Editing a minibinder against the ribonuclease P protein component

The target is the ribonuclease P protein component from Actinomycetota.

Target sequence: MTIATPGPLPAPRRTAAIWRVRDRATFAALRRQGRRAHSGPLSVTWLPGPGTQPSRVAYAIGRTVGPAVVRNRIRRRLRAVVAELAGDLRPGDYLIGVAPSAAHVSFATLRSSLLAASSRVWEQQQ

Starting binder, the first template: SEREARRAYNMLEIAAIVSPEAARYFERFERLARGGISSLSEAQKRRLIRIGRRHYGQYDFEDVDLDADQ

The predicted pose of the binder on its target:
Amino acid sequence: MTIATPGPLPAPRRTAAIWRVRDRATFAALRRQGRRAHSGPLSVTWLPGPGTQPSRVAYAIGRTVGPAVVRNRIRRRLRAVVAELAGDLRPGDYLIGVAPSAAHVSFATLRSSLLAASSRVWEQQQ
Amino acid sequence: SEREARRAYNMLEIAAIVSPEAARYFERFERLARGGISSLSEAQKRRLIRIGRRHYGQYDFEDVDLDADQ
Repeated sequence: MTIATPGPLPAPRRTAAIWRVRDRATFAALRRQGRRAHSGPLSVTWLPGPGTQPSRVAYAIGRTVGPAVVRNRIRRRLRAVVAELAGDLRPGDYLIGVAPSAAHVSFATLRSSLLAASSRVWEQQQ
Repeated sequence: SEREARRAYNMLEIAAIVSPEAARYFERFERLARGGISSLSEAQKRRLIRIGRRHYGQYDFEDVDLDADQ
């Protein structure tokens, strides 16, 4: 029996909910006070928020990225990336923008790009 | 109308987060509308409506409430 030196337990299921930014006031605050950075095909604008509520995310996917089916696929993939990273994201409001090259990169690249851009905005001096 | 102009102001502000061109236009309208949307002339309101719809319409924003007061 090896329980005298138990190994690490599996992490609890990531249960952090991700909500959507829908209100004008939050978009205005993102514009006025948000921190912005880019990594690869992604940009992140972030407004710090209290850890007592789920983070909220909006996606800005330009029509020059491609036809609607391509844009919808990118949105679904980004939602999946955000869901995977939900426990690792600092609390607040996020606007995620995409360059056309986002349509052609792997899921792993989207995930690493989102983390990198997010880390940059978390570390910015204001 | 004023409601249409207010809506377009909000559209342009959101687009300005991701579009440098929209940001330049928004900075102009932000200054002109310092006293509120009602301080814009009718020509300025029409231009704001055209420009705001153009820039915002370049993106798939979902479920945004564009009718809030400026």

Every structure and binding effect described here is computed, and none is measured.

1. Binder A16, in helix 1, grazes target R31, while A68, in the binder's tail, rests against target R24. What does A16->Q + A68->Q do? Predicted binding is far weaker, and the template stays. The variant cannot be placed reliably on the target, so its contacts are unknown. A longer side chain may crowd either site, but the two edits cannot be separated.

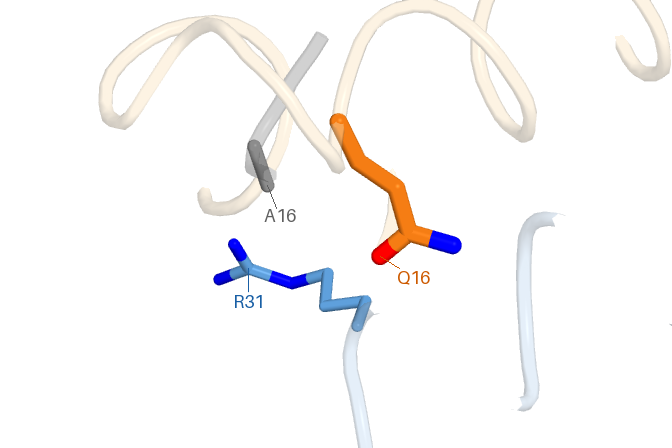
A16->Q beside target R31, with the old side chain in gray, the new one in orange and the target in blue. Each close-up shows one of several predicted models, with close polar atoms joined by dashes; the text follows the consensus of the predictions, so the two can differ.

2. What follows from E27->D + D65->S, given that binder E27 in helix 2 has no lasting contact and tail residue D65 pairs its backbone with that of target R22? Predicted affinity falls steeply. S65 keeps the backbone hydrogen bond, and binder D27 and E13 gain salt bridges to target R31 and R24, respectively. However, binder V18 leaves target A60, and binder D60 loses a backbone hydrogen bond to target R75. The new charge pairs apparently offer too little in return.

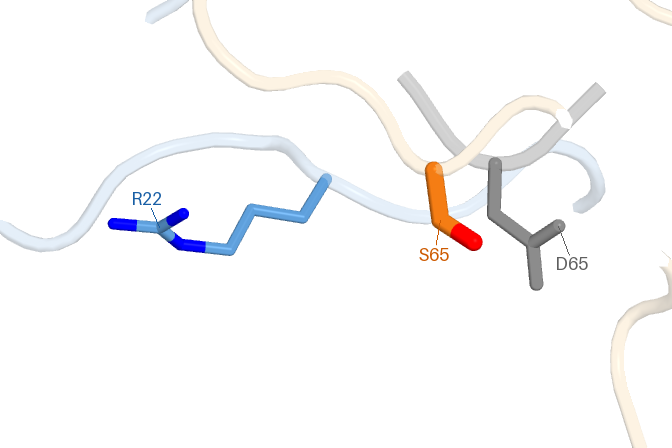
D65->S beside target R22.

3. Binder G52 sits in helix 3 and makes no regular contact with the target. Does G52->A matter? The variant ranks far lower. A52 has no regular contact either, yet binder V18 leaves target A60, and binder I17 and D60 lose backbone hydrogen bonds to target R36 and R75. Binder E13 gains a salt bridge to target R24. The added methyl group may shift the binder's own helices and disturb the interface indirectly.

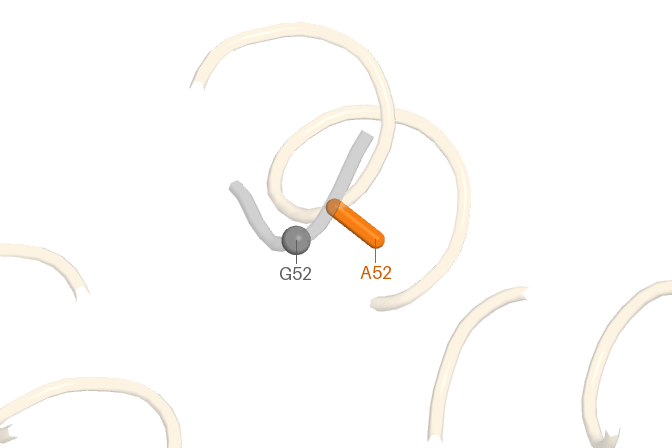
G52->A, with no target residue near enough to draw.

4. In helix 2, binder F26 lies against target R31, whereas tail residue D69 has no consistent partner. How does F26->D + D69->Y fare? It is predicted to impair binding severely. D26 forms a salt bridge with target R31 as binder E30 loses its own, and Y69 only skims target R22, D23 and R24. Binder D60 and D65 lose backbone hydrogen bonds to target R75 and R22. Lost aromatic packing or a disturbed tail could be responsible.

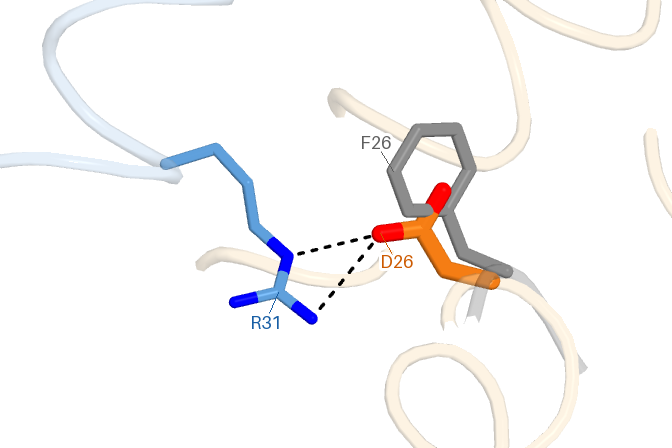
F26->D beside target R31.

5. Binder E13, in helix 1, leans on target A28 and R31. What happens when E13->R reverses its charge? Predicted affinity falls. R13 still meets target A28 but no longer R31, and binder D60 loses its hydrogen bond to target R75. Repulsion is a likely cause, since the new positive charge faces an arginine-rich target helix.

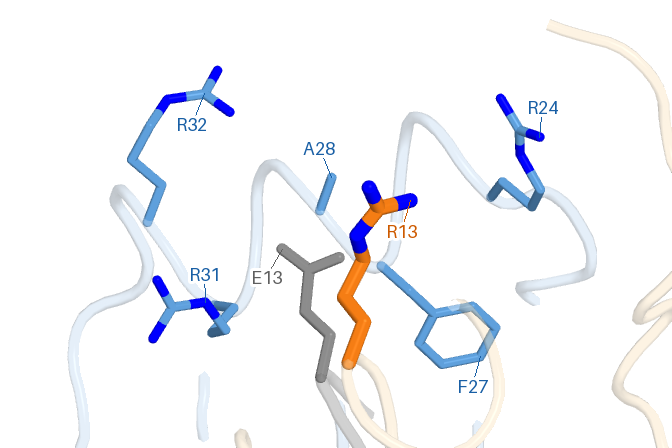
E13->R among target R24, F27, A28, R31 and R32.

6. Binder I14 in helix 1 touches target F27, and binder Y59, just past helix 3, covers target A60 and G62. What is the effect of I14->W + Y59->N? Predicted binding is much weaker, and no dependable bound arrangement emerges. Tryptophan may be too bulky, or asparagine too small and polar to replace the tyrosine ring.

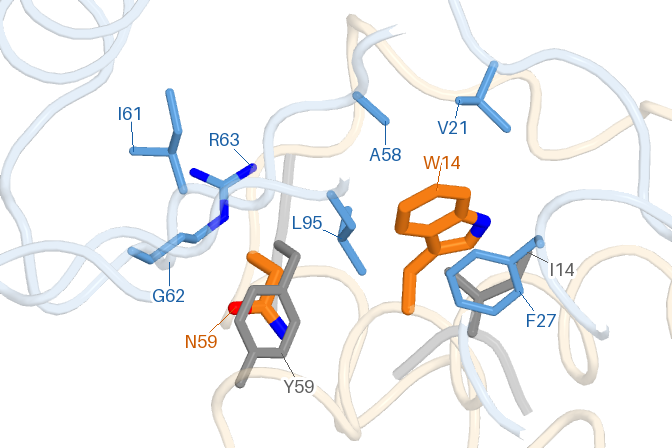
I14->W + Y59->N with target V21, F27, A58, I61, G62, R63 and L95.

7. Binder E30 in helix 2 forms salt bridges with target R31 and R32, while binder D69 has no steady partner. Where does E30->Q + D69->N rank? It ranks lower than the template. Q30 merely brushes those arginines, N69 stays unengaged, and binder D60 again loses its bond to target R75. The missing salt bridges are a plausible cause, though both edits remove negative charge that could attract this basic target.

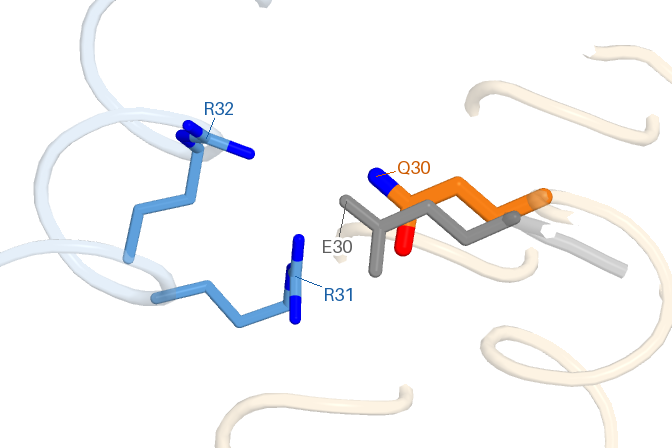
E30->Q beside target R31 and R32.

8. What comes of Y59->Q + D63->Y, when binder Y59 lies over target A60 and G62 and tail residue D63 forms salt bridges with target R20 and R22? Predicted affinity falls sharply. The binder's placement is too uncertain to read contacts from. As in round 6, losing the ring at position 59 is a suspect, but so is exchanging a small acid for a bulky aromatic residue.

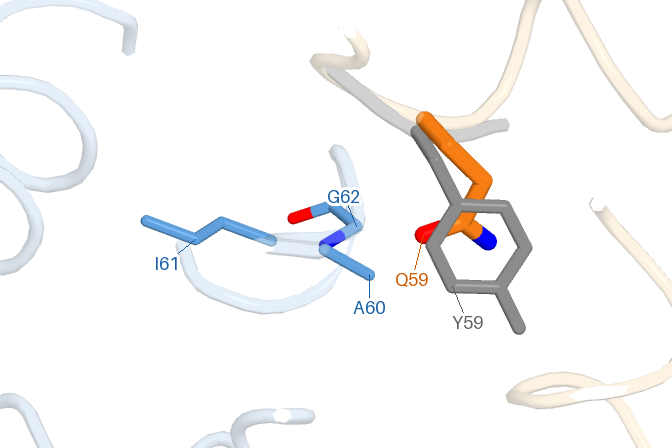
Y59->Q beside target A60, I61 and G62.

9. Binder A16 lightly touches target R31, and binder Q58, at the end of helix 3, shares a backbone hydrogen bond with target R63. How does the design respond to A16->E + Q58->S? It ranks far lower, with no trustworthy placement. An acid near an arginine is evidently no guarantee of a gain. Together with round 1, this suggests that position 16 needs a small residue, although neither round changes it alone.

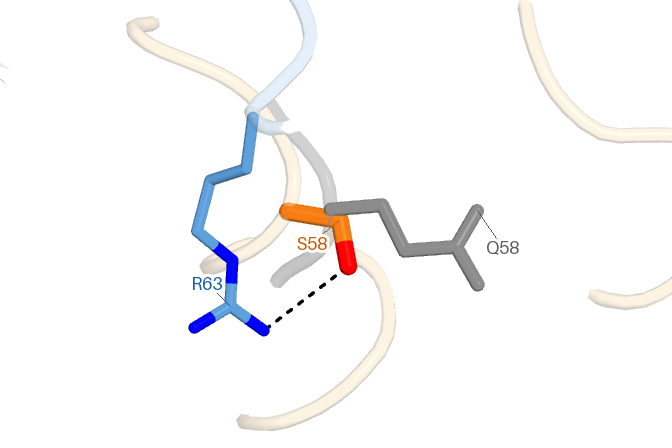
Q58->S beside target R63.

10. In the binder's tail, F61 contacts target A60 and A68 contacts target R24. What does F61->W + A68->D bring? Predicted binding is stronger, and both edits enter the template. W61 reaches target F27 as well as A60, while D68 lies near the like-charged target D23. Binder E13 gains a salt bridge to target R24 and binder Y59 reaches target I61, though binder E30 loses its bridge to target R31. The larger ring may fill the hydrophobic patch better, but the added acid could also contribute.

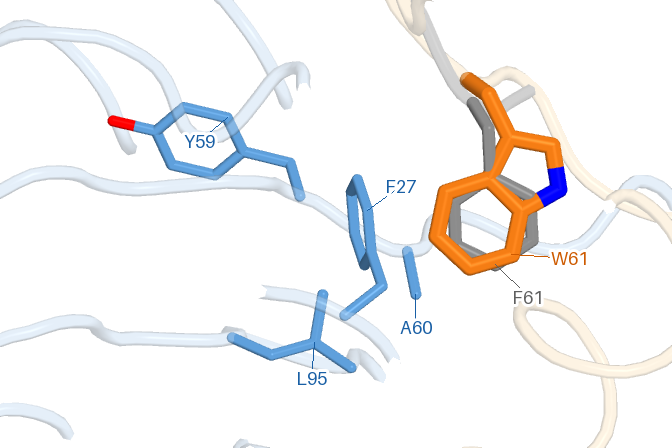
F61->W with target F27, Y59, A60 and L95.

11. Binder I14 sits against target F27, and binder D63 has a salt bridge to target R20 and a backbone hydrogen bond to target R22. What results from I14->A + D63->G? Predicted affinity is about the same, so the template is kept. The binder shifts, with A14 still on target F27 and G63 making only glancing contacts. New packing of binder I17 and V18 against target T45 and L95 may offset the lost polar contacts, which include backbone hydrogen bonds from binder D60 and D65.

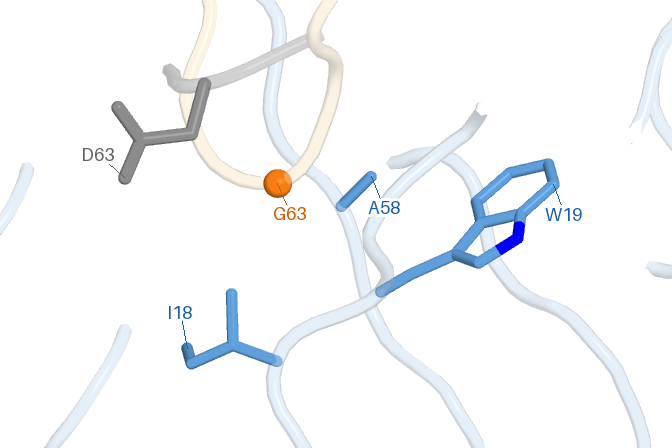
D63->G with target I18, W19 and A58, the old binder overlaid on the new pose.

12. Binder Q58 holds target R63 backbone to backbone, and tail residue V64 rests on target F27. How does Q58->A + V64->P compare with the template? Predicted affinity rises, and both edits are carried forward. Each new residue keeps its predecessor's contact. Binder E13 and I17 gain packing against target R31 and T45, and binder V18 gains a backbone hydrogen bond to target R36, while the tail loses polar contacts with target R20 and R75. The binder may settle differently, but this round cannot say which edit helps.

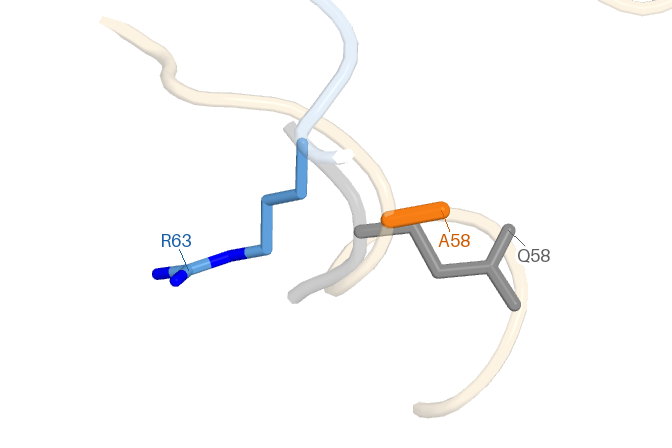
Q58->A beside target R63.

13. Binder Y59 now spans target A60, I61 and G62, and binder D68 just reaches target R24. What does Y59->D + D68->E do? The pair is predicted to impair binding greatly and is dropped. No credible complex emerges. Every replacement of binder Y59 has ended this way, which suggests that its ring matters more than extra negative charge, although each came with a second edit.

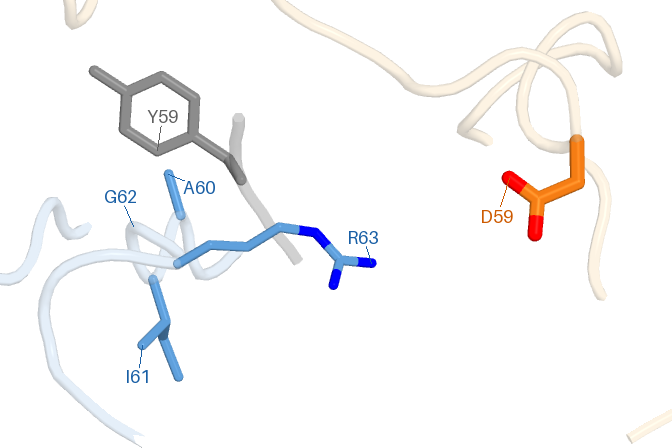
Y59->D with target A60, I61, G62 and R63, the variant overlaid on the earlier design's pose.

14. Binder P64 lies against target F27. What happens when P64->V restores the original residue? This is predicted to improve binding, and the variant becomes the template. V64 keeps that contact, and binder D63 regains its salt bridge to target R20, although binder V18 loses its bond to target R36. Valine probably lets the tail take a shape that proline restricts. Only Q58->A now separates this design from that of round 10, so alanine accounts for the net gain, perhaps by stabilizing the end of helix 3.

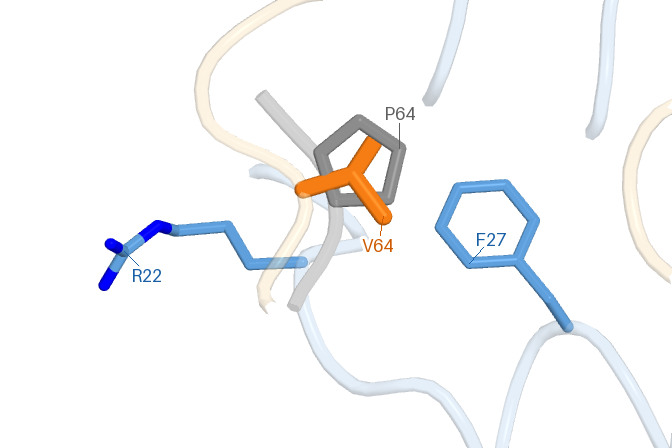
P64->V beside target R22 and F27.

15. Binder A58 and the terminal Q70 make backbone hydrogen bonds to target R63 and R24, respectively. Where does A58->E + Q70->L rank? It comes out about level, and the template stands. E58 keeps its backbone bond without forming a salt bridge, L70 hardly meets target R24, and binder D63 loses its hydrogen bond to target R22. Position 58 seems to engage the target through its main chain, though opposing effects of the two edits could cancel.

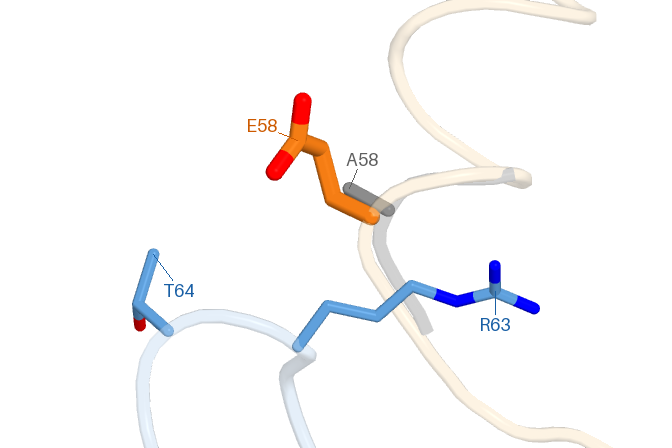
A58->E beside target R63 and T64.

16. In the binder's tail, E62 lies along target R75 and forms salt bridges with target R75 and R79. What is the effect of E62->P? Predicted binding is essentially unchanged, and the edit is not adopted. P62 gives up the bridges but nestles against target Y59 and R75. Binder D63 trades polar contacts with target R20 and R22 for contacts with target A58 and Y59, and binder G57 loses its hydrogen bond to target R63. New packing appears to balance these losses.

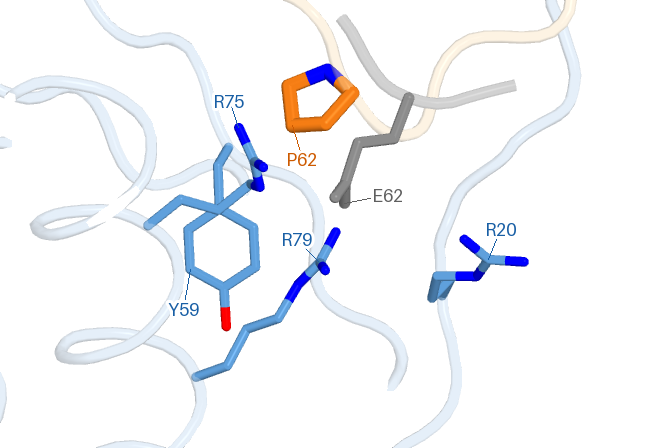
E62->P among target R20, Y59, R75 and R79.

The best design overall is the template from round 14, which carries Q58->A + F61->W + A68->D. It ranks far higher than the start, and its interface is predicted with confidence.

Final binder: SEREARRAYNMLEIAAIVSPEAARYFERFERLARGGISSLSEAQKRRLIRIGRRHYGAYDWEDVDLDDDQ

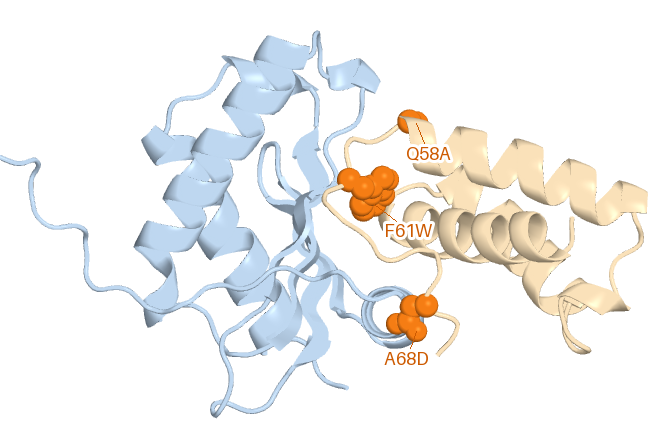
The whole final complex, with the target in pale blue, the binder in pale orange and side chains that differ from the start as orange spheres.

The predictions favor a binder that covers the hydrophobic patch around target F27, A60 and L95. Binder I14, I17 and V18 do this from helix 1, and Y59, W61 and V64 from the tail. The tyrosine at 59 appears especially worth keeping, valine is preferred to proline at 64, and tryptophan at 61 is favored together with aspartate at 68. Binder positions 58, 60 and 65 pair their backbones with target R63, I61 and R22, with alanine preferred to glutamine at 58.

Around that patch, the predictions favor acids facing the target's arginines: binder E13 and E30 at target R31, which binder F26 also covers, and binder D60 at target R63 and R71. The salt bridges of binder E62 and D63 seem replaceable when other packing develops. The clearest things to avoid are arginine at binder position 13 and alanine in place of G52. Paired edits also argue, less firmly, against enlarging positions 14 or 16, neutralizing E30, or trading the aromatic rings at 26 and 59 for extra charge.